# Mutations in a minibinder against a bacterial RidA family protein

The target was a bacterial RidA family protein.

Target sequence: MIQRYQENTYLAQIVVYDGYFESSGQVMLDANASIQQQTREVLAQIDRLLSSIDADKTHLTRVQMWLNDMNDFYAMNAVYEEWLKDVPKPVRACVGATLIEGAKIEIQVFGYRR

Starting binder sequence: MSIEEKIEEIIEELRPIREAILNAMNKVKEAIPELIKKGKDKEIQKKLREIFYELDKELAPVNKAIKKLKKLLQ

Predicted complex (target, then binder):
Amino acid sequence: MIQRYQENTYLAQIVVYDGYFESSGQVMLDANASIQQQTREVLAQIDRLLSSIDADKTHLTRVQMWLNDMNDFYAMNAVYEEWLKDVPKPVRACVGATLIEGAKIEIQVFGYRR
Amino acid sequence: MSIEEKIEEIIEELRPIREAILNAMNKVKEAIPELIKKGKDKEIQKKLREIFYELDKELAPVNKAIKKLKKLLQ
């Protein structure tokens, strides 16, 4: 069935079903942080969520990104590229969007562990 | 009881500890966007970020222990 982790009134942070997993979008902890720092923190949050279901980045199939300002793309991508060094690459989409106040980036992940 | 079964029991005792730390971290994380939206309580925001990372330090050894134990079952 569907396992739900870190559930609150409106969402679970990650769900697992039949080996597939899907996360909620992750955002910064510090509104004043640079795009590079926010990206590092969001990716660290993703690492923690993956670890909580006994998964890691090698199980990712899809990464969805939203940037508040697309001029941040290359600075963000440098951090993302280092995070995926020596790891099989998931599919990825990165688009512009209005995000929650203070967020320069939001990332949602999907994958499979079986 | 086999050694494999004993190892599984240890892992199963560690999982709720991991989950409890993550749930606490998530509650701290949930509070921060509300404070940012209000544009107030910057000192409280800083203290909550500090608490989040202190809890993360407690999470790391639990995750490491579970990972090491699972390797013994391979």
């Amino acid at each position: 069935m569907i396992q739900r982790y870190q559930e609150n009134t409106y969402l679970a942070q990650i769900v697992v079903y039949d080996g597939y997993f899907e996360s909620s979008g992750q955002v910064m902890l510090d509104a004043n942080a640079s795009i590079q720092q926010q990206t590092r923190e969001v990716l660290a949050q993703i690492d923690r969520l993956l670890s909580s279901i006994d998964a890691d980045k090698t199980h990712l199939t899809r990464v969805q990104m939203w940037l508040n300002d697309m001029n941040d793309f290359y600075a963000m991508n440098a951090v993302y590229e280092e995070w995926l060094k020596d790891v099989p690459k998931p599919v990825r989409a990165c688009v512009g969007a209005t995000l929650i106040e203070g967020a320069k980036i939001e990332i949602q992940v999907f994958g499979y562990r079986r | 009881m086999s050694i494999e079964e004993k190892i599984e029991e240890i892992i199963e005792e560690l999982r709720p500890i991991r989950e409890a730390i993550l749930n606490a971290m998530n509650k701290v994380k949930e509070a921060i966007p509300e404070l940012i939206k209000k544009g107030k309580d910057k000192e409280i925001q800083k203290k909550l970020r500090e608490i989040f990372y202190e809890l993360d330090k407690e999470l790391a050894p639990v995750n490491k222990a579970i990972k090491k134990l699972k390797k013994l079952l391979q």

All structures and binding effects described here were computed, and none was measured.

## 1. K6R and K70R

The variant carrying K6R and K70R ranked level with the parent, the starting design, which was kept. Binder position 6 made no steady target contact with either side chain. In helix 2, R70 still touched target D54 but lacked the lysine's salt bridge, suggesting that this bridge mattered little.

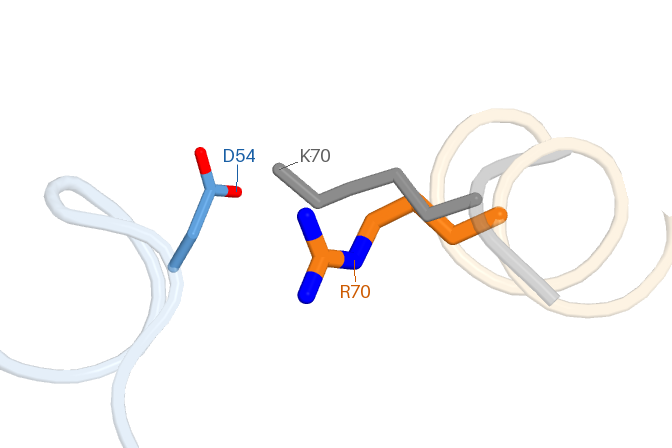
K70R beside target D54, with the old side chain gray, the new one orange and target residues blue. These views use one predicted model apiece and draw its polar contacts as dashes; a bond that most other predictions lack is treated as absent in the text.

## 2. N26D and E30H

With N26D and E30H, the binder ranked far worse. In the parent, these helix 1 residues hydrogen-bonded to target Q13 and N8, respectively. Aspartate lacks asparagine's hydrogen-bond donor and histidine is less flexible than glutamate, so either could have disturbed these polar contacts. The variant could not be placed reliably on the target.

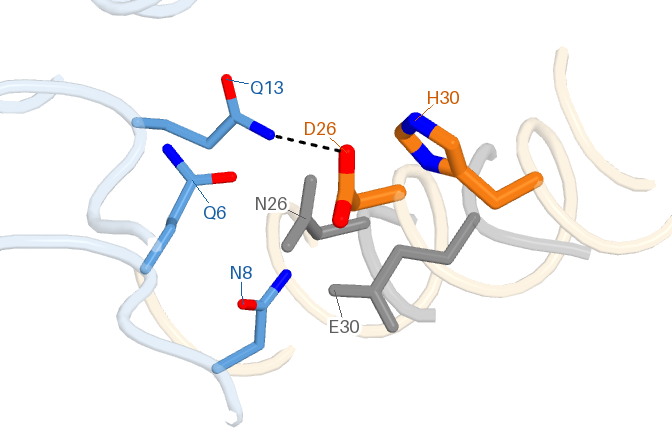
N26D and E30H with target Q6, N8 and Q13.

## 3. D56A and K70F

D56A with K70F left the ranking essentially unchanged, and neither was retained. The new helix 2 residues still touched target R48 and D54, respectively, but could no longer form salt bridges. Those charge pairs appeared dispensable, perhaps because water competes well for exposed charges.

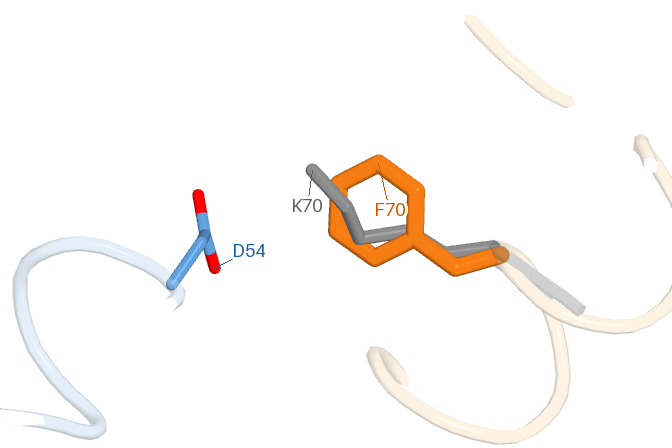
K70F next to target D54.

## 4. R18S and I32Y

Combining R18S and I32Y gave a far worse variant with no dependable binding mode. In helix 1, R18 had formed a salt bridge with target D54 and hydrogen bonds to the backbone of S51 and S52, a reach serine cannot match. Binder I32 had rested against target L29, where tyrosine may have been too bulky.

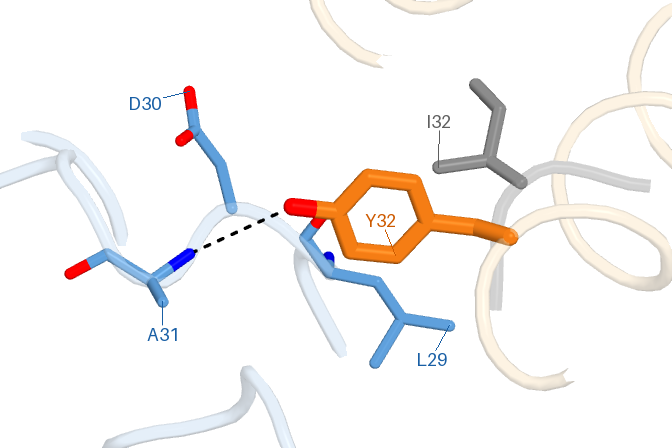
I32Y near target L29, D30 and A31.

## 5. I36V and K70R

The I36V and K70R variant ranked about the same, so the parent stayed. The shorter V36 kept contact with target A31 but not E101, and R70 again lacked the D54 salt bridge. Elsewhere, binder E19 gained a hydrogen bond to the backbone of target Q6, and binder N26 switched its hydrogen bond from target Q13 to Q6.

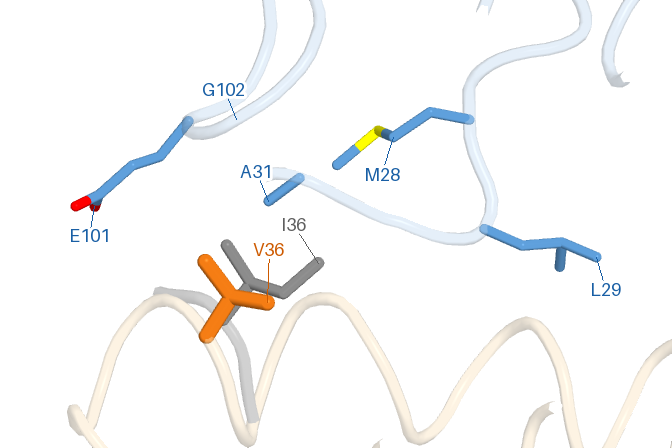
I36V among target M28, L29, A31, E101 and G102.

## 6. R18M and F52V

R18M together with F52V ranked far worse, and the modelled complex was uncertain. Methionine is long but cannot supply arginine's charge or hydrogen bonds. In helix 2, binder F52 had lain against target L29 and R48, and valine probably covered too little of that surface.

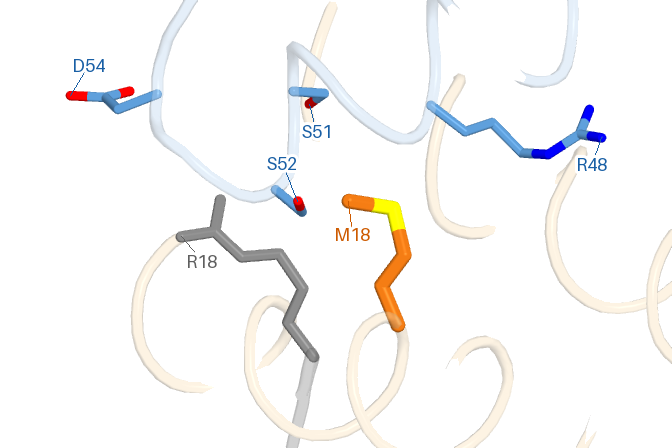
R18M with target R48, S51, S52 and D54.

## 7. K29T and I32W

A far worse ranking followed K29T and I32W, with no reliable placement. Binder K29 in helix 1 had hydrogen-bonded to target Q26 and Q45 while lying along L29. Threonine was probably too short to do so, and tryptophan may have crowded target L29.

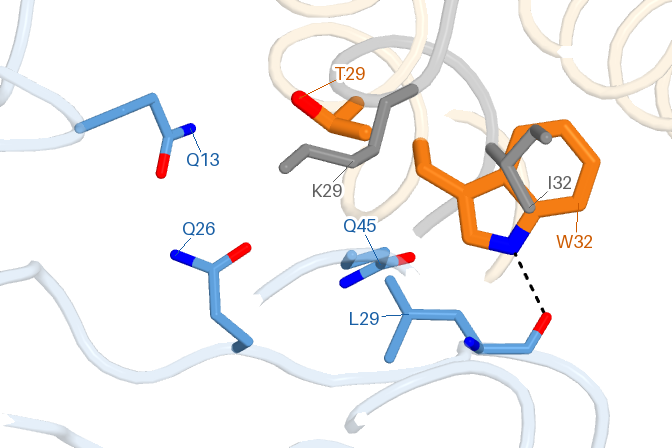
K29T and I32W with target Q13, Q26, L29 and Q45.

## 8. R18V and E30R

The binder ranked worse with R18V and E30R. Valine could not reproduce the arginine's polar contacts around target D54, while E30R reversed the charge of the residue bonded to target N8. The predicted complex was too uncertain to show which mattered more.

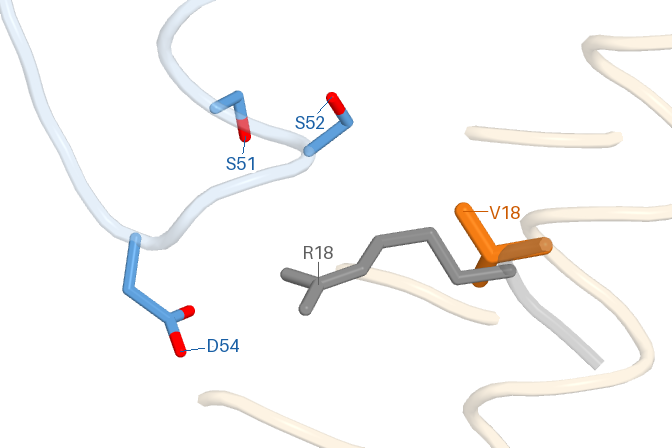
R18V facing target S51, S52 and D54.

## 9. R15M and F52L

Introducing R15M and F52L made the ranking far worse and left the binding mode unresolved. R15M removed a helix 1 charge that had paired with target D54. Leucine kept binder position 52 hydrophobic but, like valine, lacked the flat ring that had met target L29 and R48.

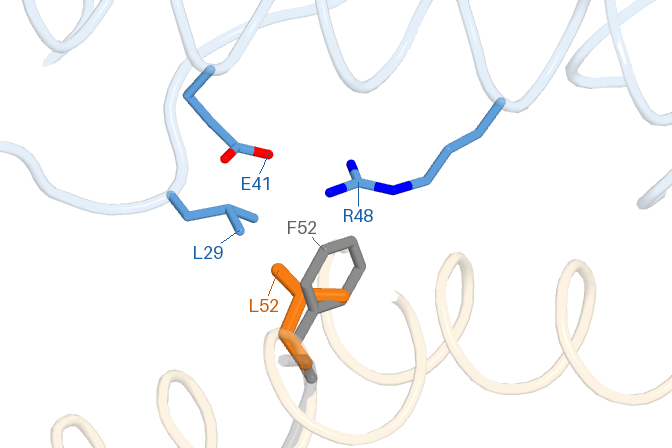
F52L with target L29, E41 and R48, the variant overlaid on the parent's pose.

## 10. K37N and D56G

The K37N and D56G variant ranked worse and had no trustworthy placement. Binder K37 had only grazed target E101. Since alanine had been tolerated at position 56, the lost salt bridge to target R48 was an unlikely sole cause. Glycine may instead have loosened helix 2 or removed the remaining side-chain contact.

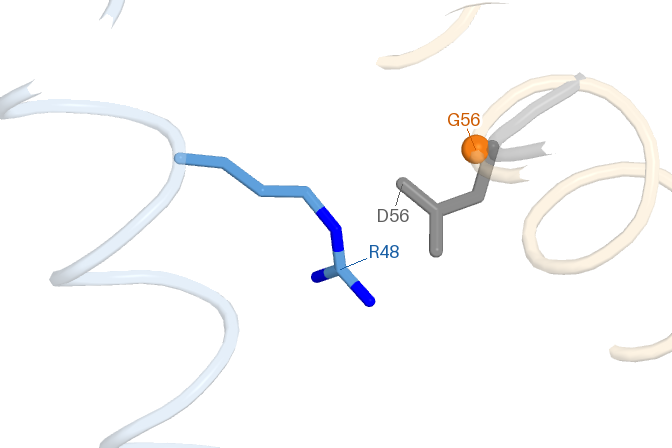
D56G opposite target R48.

## 11. L22K and K70E

L22K paired with K70E ranked far worse, without a credible binding mode. Binder L22 in helix 1 had nestled against target Q6 and S52, where a charge might be costly to bury. E70 would also have put a negative charge near target D54. Either effect could have contributed.

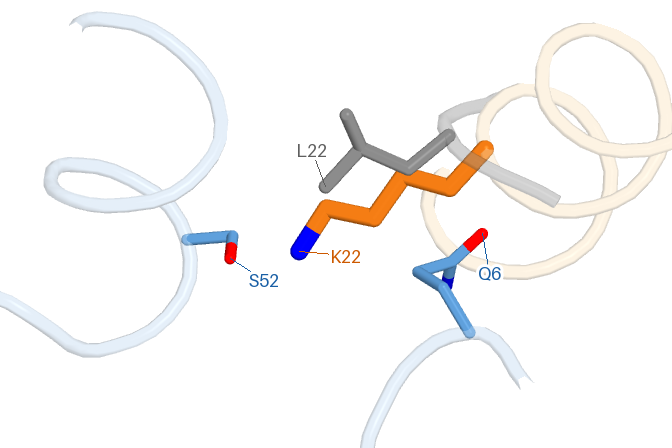
L22K beside target Q6 and S52.

## 12. F52Y and K70L

With F52Y and K70L, the variant ranked better and became the parent. Y52 preserved the ring's contacts with target L29 and R48 and added a hydrogen bond to R48. L70 touched target D54 without a salt bridge, and binder E19 gained a hydrogen bond to the target Q6 backbone. The tyrosine hydroxyl was a plausible source of the gain, although neither mutation was tested alone.

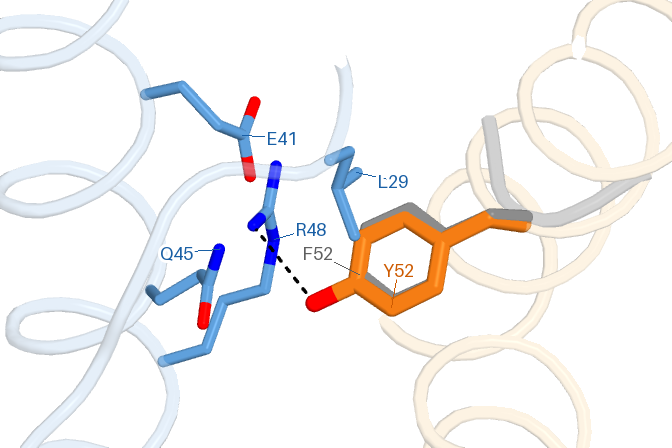
F52Y with target L29, E41, Q45 and R48.

## 13. K37R and K57D

K37R and K57D made no appreciable difference to the ranking and were not kept. Binder R37, like the lysine, only brushed target E101. Position 57 in helix 2 had no stable target contact before or after, which probably explained why it tolerated charge reversal.

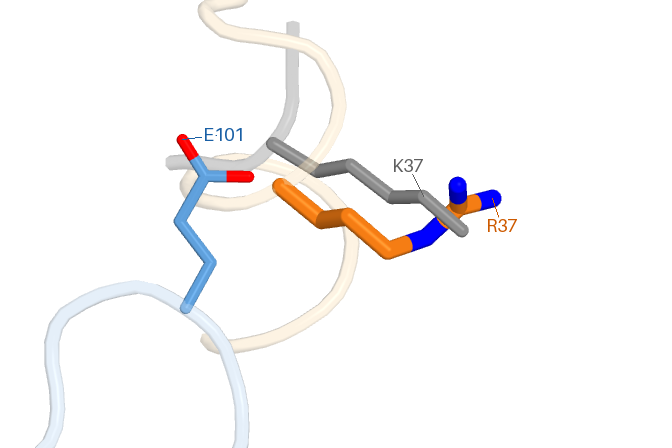
K37R near target E101.

## 14. P33H and K42E

The variant with P33H and K42E ranked far better and replaced the parent. In helix 1, P33 had touched target I100, whereas H33 hydrogen-bonded to the backbone of target M28. In helix 2, K42 had lacked a steady partner, whereas E42 hydrogen-bonded to target N32. Binder M25 and I36 gained contact with target R48 and M28, respectively, while binder N26 drew away from target Q13. Both new bonds may have helped, as may removing a helix-distorting proline.

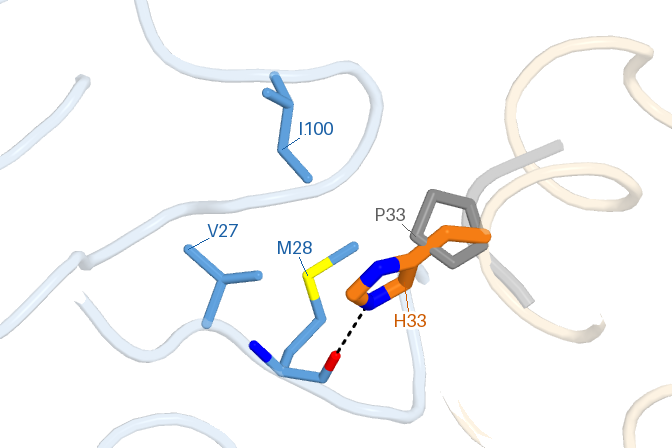
P33H with target V27, M28 and I100.

## 15. R18T and N26Q

R18T with N26Q ranked worse than the new parent. Binder T18 kept none of the arginine's contacts with target S51, S52 and D54. Binder Q26 hydrogen-bonded to target Q13 in place of Q6, and binder E19 lost its hold on target Y5 and Q6. This stretch of helix 1 thus appeared less firmly anchored.

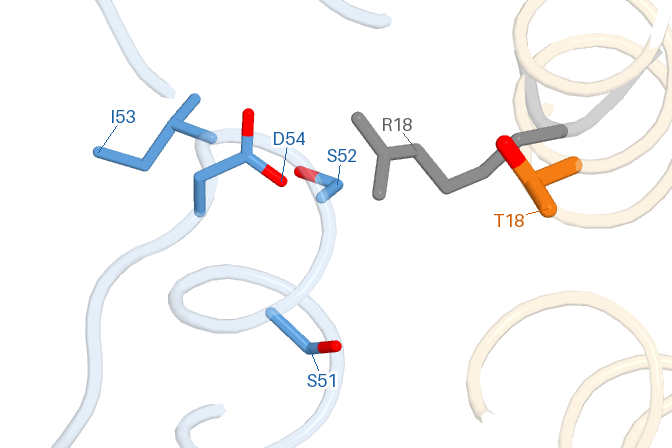
R18T with target S51, S52, I53 and D54.

## 16. E19F and I36F

The ranking was worse with E19F and I36F. Binder F19 touched target Y5, Q6 and S52 but lost the hydrogen bond to the Q6 backbone. F36 exchanged contact with target M28 for G102. Although binder Y52 gained a hydrogen bond to target E41, binder K29 and E42 lost theirs to target Q26 and N32, and binder L22 left target S52. The larger rings may have shifted the fit.

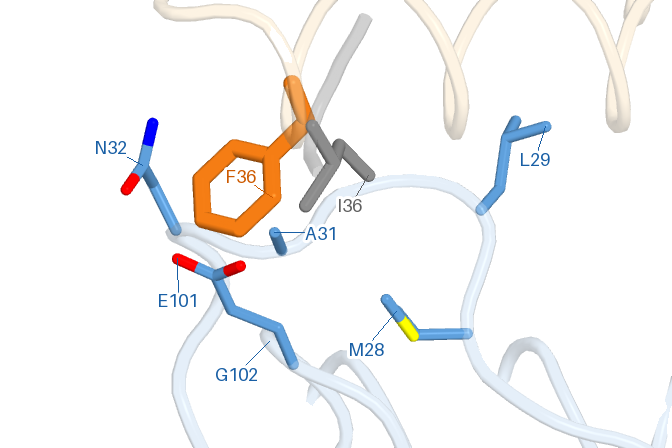
I36F among target M28, L29, A31, N32, E101 and G102.

## The best design and the target's preferences

Variant 14 was best overall. It carried P33H, K42E, F52Y and K70L, ranked far better than the starting design and had a confidently predicted interface.

Final binder sequence: MSIEEKIEEIIEELRPIREAILNAMNKVKEAIHELIKKGKDEEIQKKLREIYYELDKELAPVNKAIKKLLKLLQ

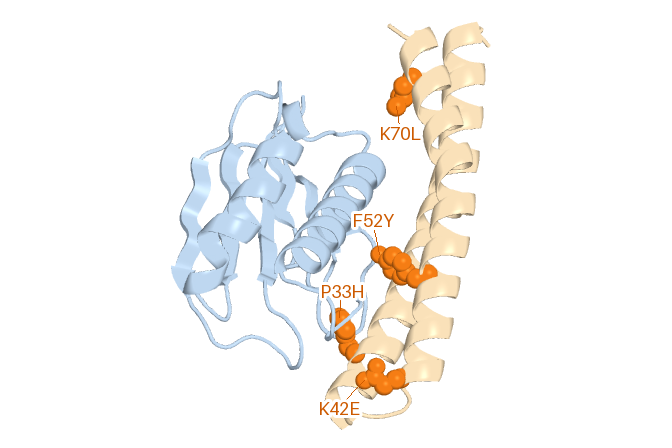
The whole final complex, with the target pale blue, the binder pale orange and side chains that differ from the start as orange spheres.

The predictions favored surrounding target L29 with binder I32, R49, Y52 and Y53, plus a long K29 reaching target Q26 and Q45. Position 52 appeared to need an aromatic ring, with tyrosine also bonding to target R48. Near target D54, they favored arginines at binder positions 15 and 18, and every variant lacking R18 ranked worse. Hydrophobic L22 and I36 and hydrogen-bonding E19, N26, E30, H33 and E42 extended the interface, whereas the salt bridges from positions 56 and 70 appeared optional.

The predictions argued against large rings at binder positions 19, 32 and 36, short residues at 29, lysine at 22, glycine at 56 and possibly an acid at 70. Because mutations came in pairs, these single-position preferences remained inferences.